The target is a ParB/Sulfiredoxin domain-containing protein from Actinomycetota.

Target sequence: MAVKWLDDPEDHDYDAAADYLSMLAEEATVTATVNALKSAKPVYREAKDILRAARLALLPPDNPHVRSDVNKIGHGKKLSPILLVRGTPADALQIADGYHRVCASYLTDEDTAIPCRLVSWVPKA

Starting antibody Fv, numbered sequentially along each chain: VH: QVQLVETGGGLVQPGGSLRLSCEASEITFSSRRMTWVRQAPGKGLEWVSLISSDGYEFLSDSLKGRFTVSRDNSKNTMNLEMNSLRAGDTAVYYCARKDRPEDFILDVWGQGTTVTVSS VL: AIQLTQSPSSLSASVGDRVTITCQATHDLLFSRNWYQQKPGKAPKLLIYDIDTLHTGVPSRFSGSGFGTTFTFTISSLQPEDIATYFCHQRYLPQSIFGPGTKVEIK

Here is the predicted structure of the unmutated complex.
Amino acid sequence: MAVKWLDDPEDHDYDAAADYLSMLAEEATVTATVNALKSAKPVYREAKDILRAARLALLPPDNPHVRSDVNKIGHGKKLSPILLVRGTPADALQIADGYHRVCASYLTDEDTAIPCRLVSWVPKA
Amino acid sequence: QVQLVETGGGLVQPGGSLRLSCEASEITFSSRRMTWVRQAPGKGLEWVSLISSDGYEFLSDSLKGRFTVSRDNSKNTMNLEMNSLRAGDTAVYYCARKDRPEDFILDVWGQGTTVTVSS
Amino acid sequence: AIQLTQSPSSLSASVGDRVTITCQATHDLLFSRNWYQQKPGKAPKLLIYDIDTLHTGVPSRFSGSGFGTTFTFTISSLQPEDIATYFCHQRYLPQSIFGPGTKVEIK
């Protein structure tokens, strides 16, 4: 079965992204970057490229969150698009929300194009 | 027409080791996940392993620690390293894969290579 | 662990008969559920994938259906070349799980 995706992230996905990004940057920067994510147009990336750019491993299929997403895919339920934040070329890509969904998508179909919102960090003035 | 050919089967004593290879006839091998399936004489089909196009290895729980799977995309090959072989590992070993990008089925199979473990 | 059962384990029928094989899964998974044919000394051959879709070149006398944890395979009019063992299959990533097989013979 092909992986099915919502057209837009849900409100709680942006909240999760903010929580994650707050570990990396100050509140003003996080707020501006999440607002940029809300305004971003979709782009499509393969799971293997996202993982490589983020320098993250494929989580195993017995990870409870990965298994949950695999089960959603198997029941034909739609997944939320992935929220990505890039830094400088030397920095790893940040998966602000959706790491487990990326892993579940790879396990389902290695070649699936994943809908993402991708922005750079929004710097302070 | 896509073809898969298994090699490396043979007679081995218990506790021995063998290396099986699966070679694909097509140049797009590197874009496909590959699977090993075995069949003991007179028995059904048993999944052995899956390897992703990027080389992520997945093995049957009963075979972890004794078998490993790998691939060399430059040679269009997948390998199965079998160690600590037992009589219960006697089987025909097939490699298989999907033919089309959208499908998650095993629609291309090799002819199989026979492994016999006996003293 | 996820397991499949098949019934019957074997059957004998006449040419032209309708044959039905049932596969039962331990879990209701909407993943790829498939049917394979294997003739003696040969590799398995895919017949039906995703419950009811015929693979390329498979005769229309073969069909599949399924609901819940049960899926079935039917040969509408058995032919001499259909003598084989039939395996059901279900994917539970990363595993491929096969049923024990049903041997089909001509009376």

Everything said here about binding comes from computed structures and outcomes, not from measurements.

The first mutant is H:K98A (H: and L: mark the antibody's heavy and light chains, and unprefixed residues are the target's). The lysine sits in CDR-H3 and has no steady target contact. Engineered into the starting design, the mutation is predicted to tighten binding. Alanine makes no contact either, though H:D54 gains packing against Y106. The benefit is probably indirect, and this mutant becomes the incumbent.

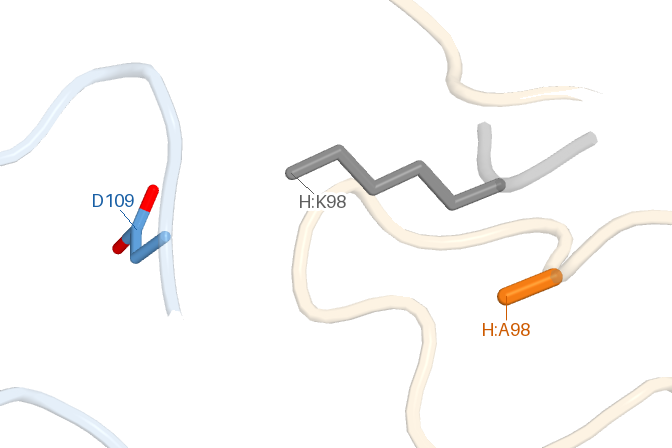
H:K98A near D109, with the old side chain in gray, the new one in orange and target residues in blue. These views use one predicted model apiece and draw its polar contacts as dashes; some don't hold up in repeat predictions, and the text doesn't count them.

L:L30N replaces a CDR-L1 leucine that rests against H75. The modeled complex suggests that binding is about the same as the incumbent's. Asparagine only grazes M1, G74 and H75, so the leucine's packing seems to be worth little. The incumbent stays.

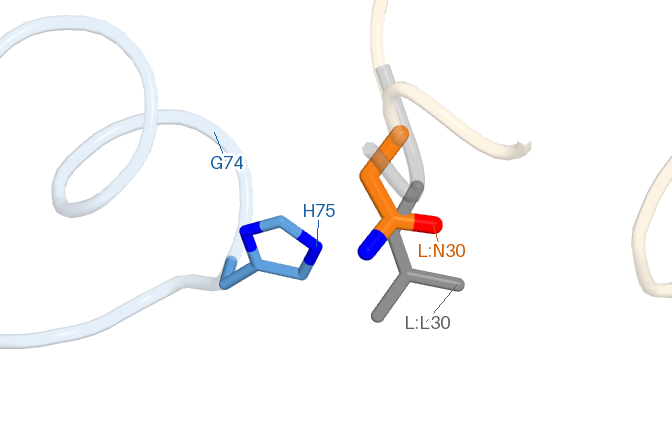
L:L30N with G74 and H75.

Next door, L:F31I changes a phenylalanine lying against G74. Predicted affinity is essentially as before. Isoleucine covers the same glycine, which suggests that this contact needs no aromatic ring. The mutation is not kept.

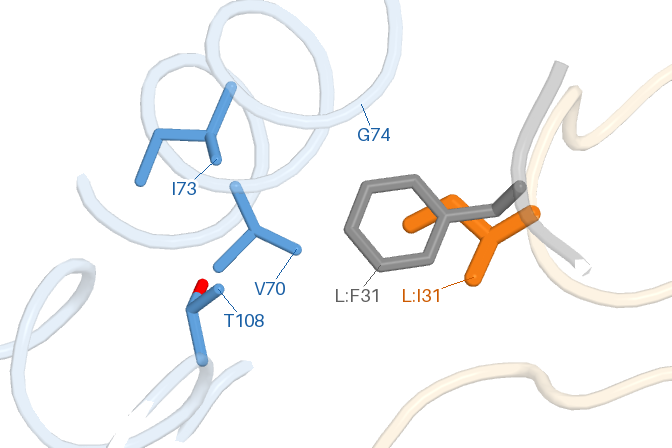
L:F31I with V70, I73, G74 and T108.

H:Y56R swaps out a CDR-H2 tyrosine that packs against L58 and Y106. In the prediction it appears severely detrimental to binding, and it is dropped. The complex cannot be placed reliably, so the arginine's contacts are unknown. A flexible, charged side chain is plausibly a poor substitute for a ring on this largely nonpolar patch.

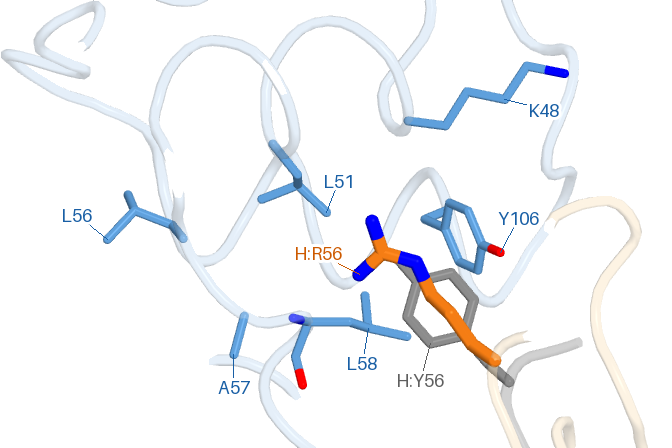
H:Y56R with K48, L56, A57, L58 and Y106 among the surrounding residues.

L:Y92K alters a CDR-L3 tyrosine that lies against R67 and hydrogen-bonds to it. This leaves the antibody's predicted hold on the target much looser than the incumbent's, and it is discarded. Again there is no trustworthy pose to inspect. Losing the ring while bringing a positive charge near an arginine is a likely cause.

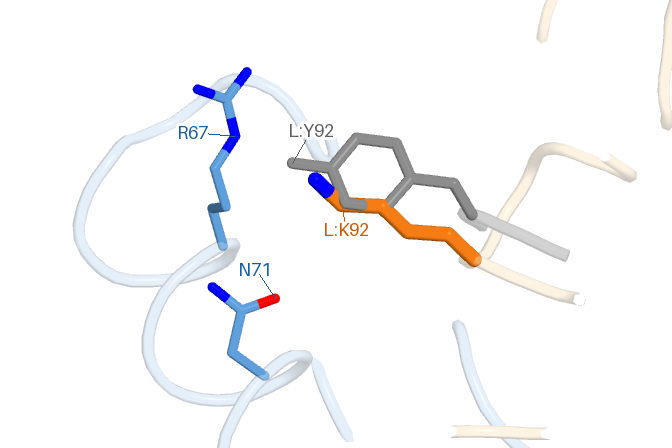
L:Y92K with R67 and N71.

The next mutant combines H:S52T, H:S53T and L:L29I. In CDR-H2, H:S52 packs on and hydrogen-bonds to Y106, while H:S53 hydrogen-bonds to E110 through backbone and side chain. L:L29 just brushes G74. Built into the incumbent, the three are predicted to preserve binding, and the set is not adopted.

Both threonines keep the serines' bonds and add packing on E110, and the isoleucine skims N71 and H75. H:F58 picks up L58, and H:R33 gains a bond to the Y106 backbone but loses one to that of T108. The H:D54 salt bridge to K48 also goes. Gains and losses may simply cancel.

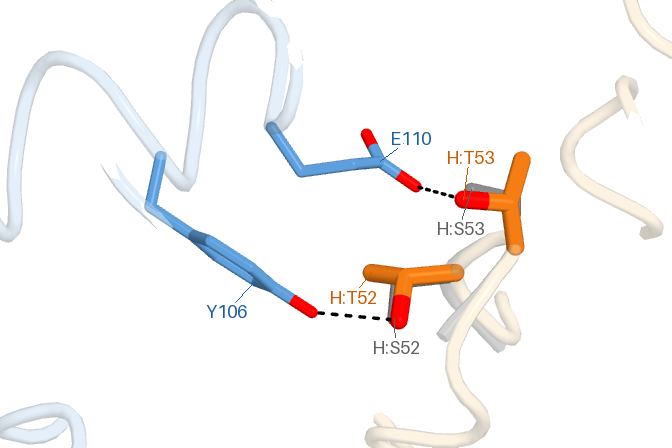
H:S52T and H:S53T with Y106 and E110.

Another mutant joins H:S52T, L:L30N and L:P94V. The serine engages Y106, the leucine rests on H75, and the CDR-L3 proline packs against P61. The modeled complex suggests tighter binding, so all three enter the incumbent.

H:T52 keeps Y106 and reaches E110, L:N30 settles on G74 with a backbone-to-backbone hydrogen bond, and L:V94 only lightly touches L107. Elsewhere, H:F104 meets D109, L:L29 packs on G74, and L:R91 bonds to the T108 backbone as H:R33 lets go of it. L:Y92 loses its packing on R67, and L:L93 its bond to that residue. The light chain seems to have reseated. No single mutation can take the credit, since L:L30N was neutral alone and the other two are never tested singly.

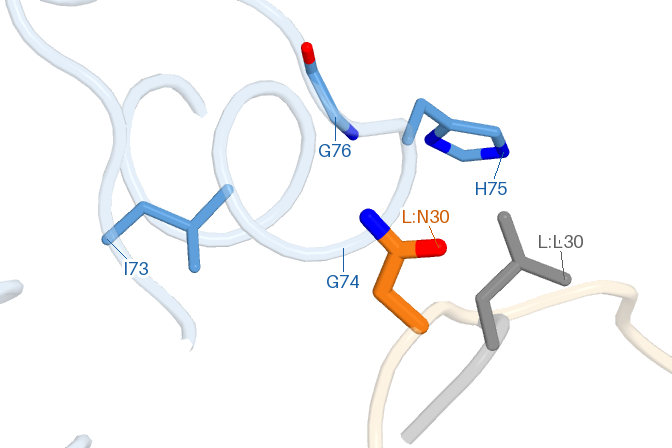
L:L30N with I73, G74, H75 and G76, the old binder superimposed on the new pose.

L:Q95A trims a CDR-L3 glutamine with no lasting target contact. Computed affinity stays about where it is. Alanine is equally uninvolved, consistent with a position outside the interface, and the incumbent stands.

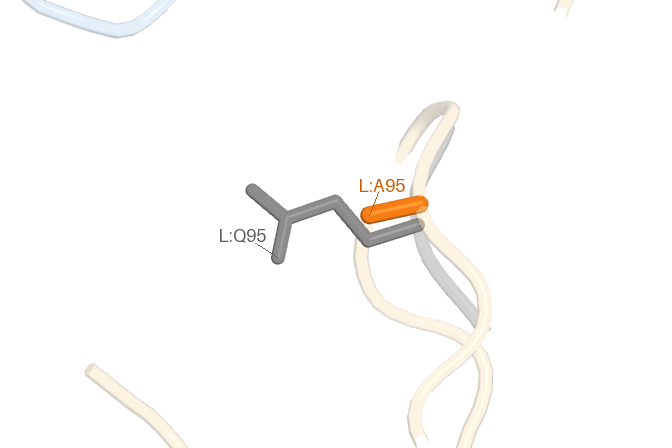
L:Q95A, with no target residue close enough to show.

H:P101S replaces a CDR-H3 proline that also makes no steady contact. It appears beneficial to predicted binding and is carried forward. Serine does not engage the target itself, but its neighbor H:R100 gains a hydrogen bond to the D111 backbone. Removing proline's backbone constraint may help the loop present that arginine to the acidic stretch from D109 to D111.

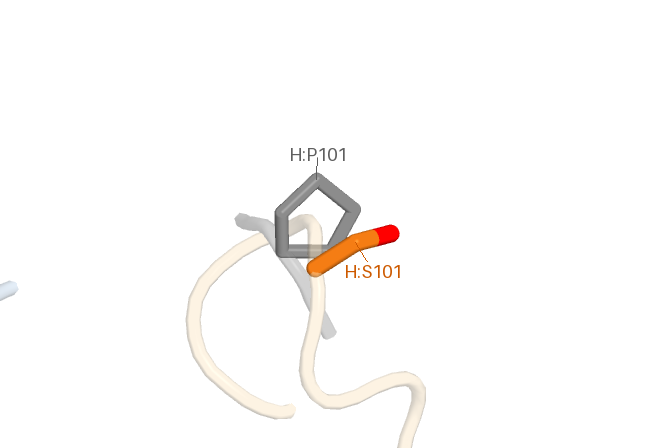
H:P101S, with no target residue in range.

H:R32Y changes a CDR-H1 arginine with no regular partner on the target. The computed hold is much as it was. Tyrosine finds no partner either, and L:F31 loses its packing on T108 at no evident cost. The arginine stays.

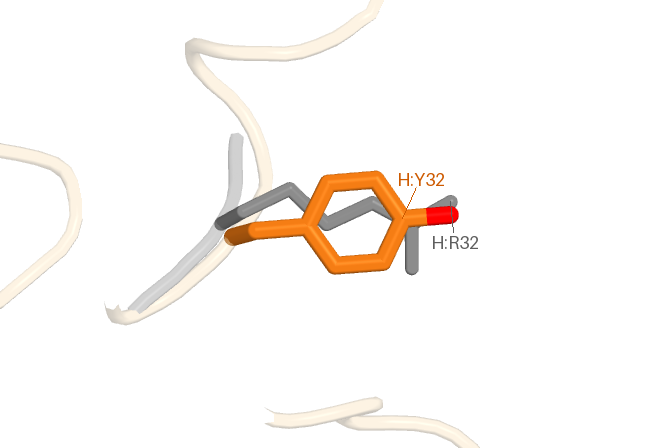
H:R32Y, with no target residue near enough to draw.

H:D103S shortens a CDR-H3 aspartate that packs against M1. Introduced into the incumbent, it is expected to loosen binding and is rejected. Serine has no steady contact, while H:E102 takes up M1 and A2. H:R100 loses its packing and salt bridge with D109, along with its bond to the D111 backbone. The aspartate probably supports a loop shape that keeps H:R100 engaged, and the new contacts at the target's N-terminus do not seem to compensate.

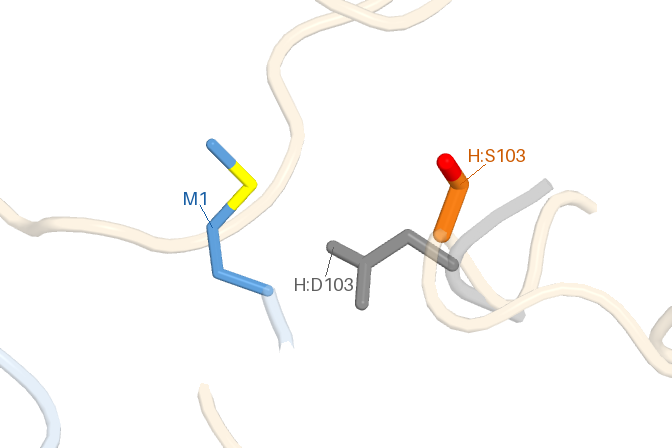
H:D103S with M1.

L:N30G removes the asparagine side chain at a position that packs on G74 and bonds to it backbone to backbone. The model suggests no real change in binding, so asparagine remains. Glycine only brushes M1, G74 and H75. L:D28 gains a bond to H75, L:F31 trades T108 for V70, and L:L29 leaves G74. CDR-L1 apparently has several comparable ways to sit against this helix.

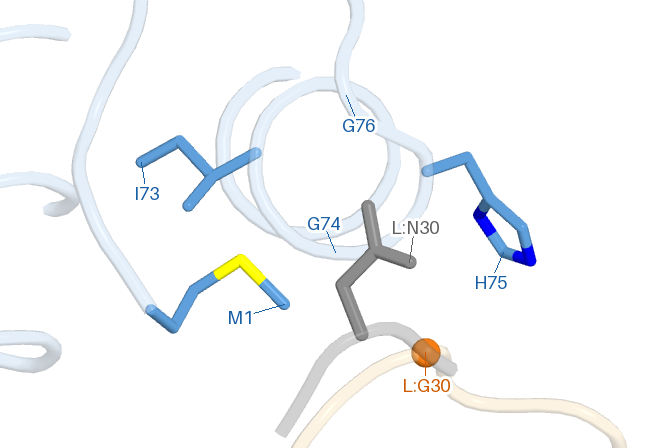
L:N30G with M1, I73, G74, H75 and G76.

L:R91K changes the CDR-L3 arginine that hydrogen-bonds to the T108 backbone. Predicted affinity falls sharply, and the incumbent is retained. Lysine keeps both the charge and that bond, yet H:R100 loses its packing and salt bridge with D109, and H:D54 comes off K48. The local contact does not explain the drop. Arginine's broad guanidinium group may help organize the neighboring loops in a way that lysine cannot.

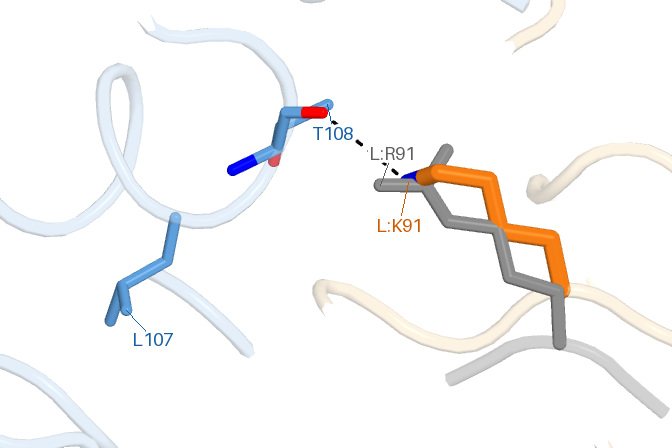
L:R91K with L107 and T108.

L:Y92F takes the hydroxyl off a tyrosine that now packs against V70. It appears inconsequential for predicted binding and is not kept. Phenylalanine covers V70 too. Given the lysine result in the earlier pose, the ring seems to matter more than the hydroxyl.

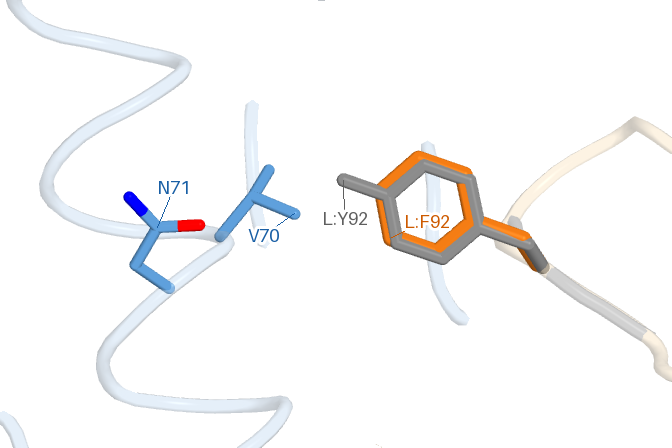
L:Y92F with V70 and N71.

H:T28N, H:S53T and H:E102Y come as one mutant. H:T28 in CDR-H1 and H:E102 in CDR-H3 have no steady contacts, while H:S53 hydrogen-bonds to E110. Together they leave the modeled hold about as it was, and the incumbent stays. The asparagine and tyrosine remain unengaged, and L:N30 gains a bond to the G74 backbone. H:T53 keeps the serine's bonds and packs on E110, but H:T52 loses its own packing there, so that contact may just be changing hands.

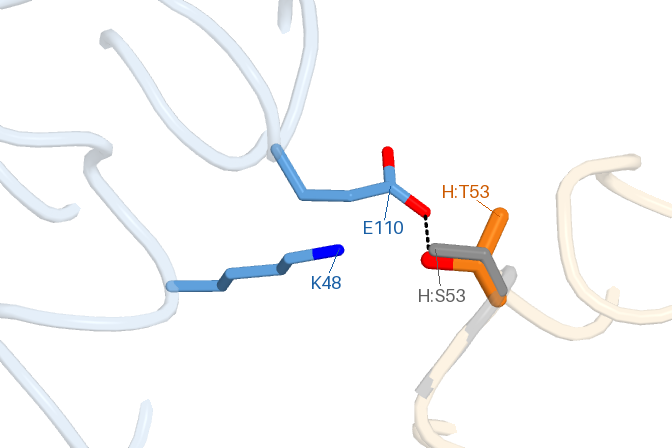
H:S53T with K48 and E110.

The best design overall carries H:S52T, H:K98A, H:P101S, L:L30N and L:P94V. It has a confidently modeled interface and is predicted to bind far better than the start.

Final sequence: VH: QVQLVETGGGLVQPGGSLRLSCEASEITFSSRRMTWVRQAPGKGLEWVSLITSDGYEFLSDSLKGRFTVSRDNSKNTMNLEMNSLRAGDTAVYYCARADRSEDFILDVWGQGTTVTVSS VL: AIQLTQSPSSLSASVGDRVTITCQATHDLNFSRNWYQQKPGKAPKLLIYDIDTLHTGVPSRFSGSGFGTTFTFTISSLQPEDIATYFCHQRYLVQSIFGPGTKVEIK

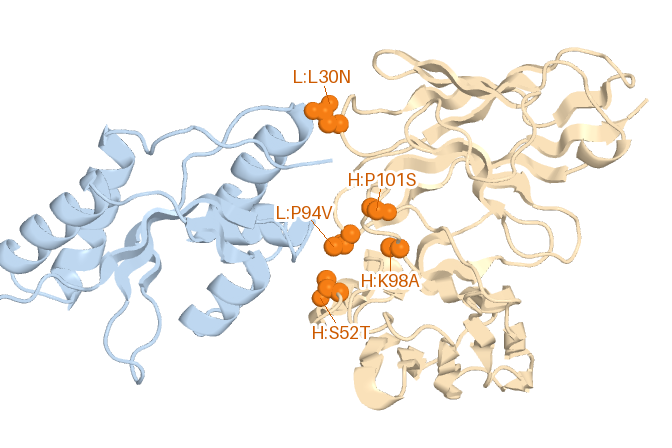
The final complex, with the target in pale blue, the binder in pale orange and the mutated side chains as orange spheres.

The predictions favor a binder centered on the target's Y106 to D111 segment. The nonpolar patch of L58, Y106 and L107 suits aromatic rings, supplied by H:Y56 and H:F58. Small hydroxyl side chains at H:52 and H:53 hydrogen-bond to Y106 and E110. The acidic loop suits arginines, with H:R33 pairing with E110 and H:R100 with D109 and D111. On the light chain, the models favor arginine specifically at L:91, by the T108 backbone, and an aromatic ring at L:92 against V70. The CDR-L1 positions facing G74 and H75 are more forgiving.

Residues with little or no target contact also count. The models prefer alanine to lysine at H:98, serine to proline at H:101, and aspartate to serine at H:103, probably through their effects on CDR-H3. They argue against replacing the rings at H:56 or L:92 with positive charges, treating lysine as equivalent to arginine at L:91, or pulling H:R100 away from the acidic loop.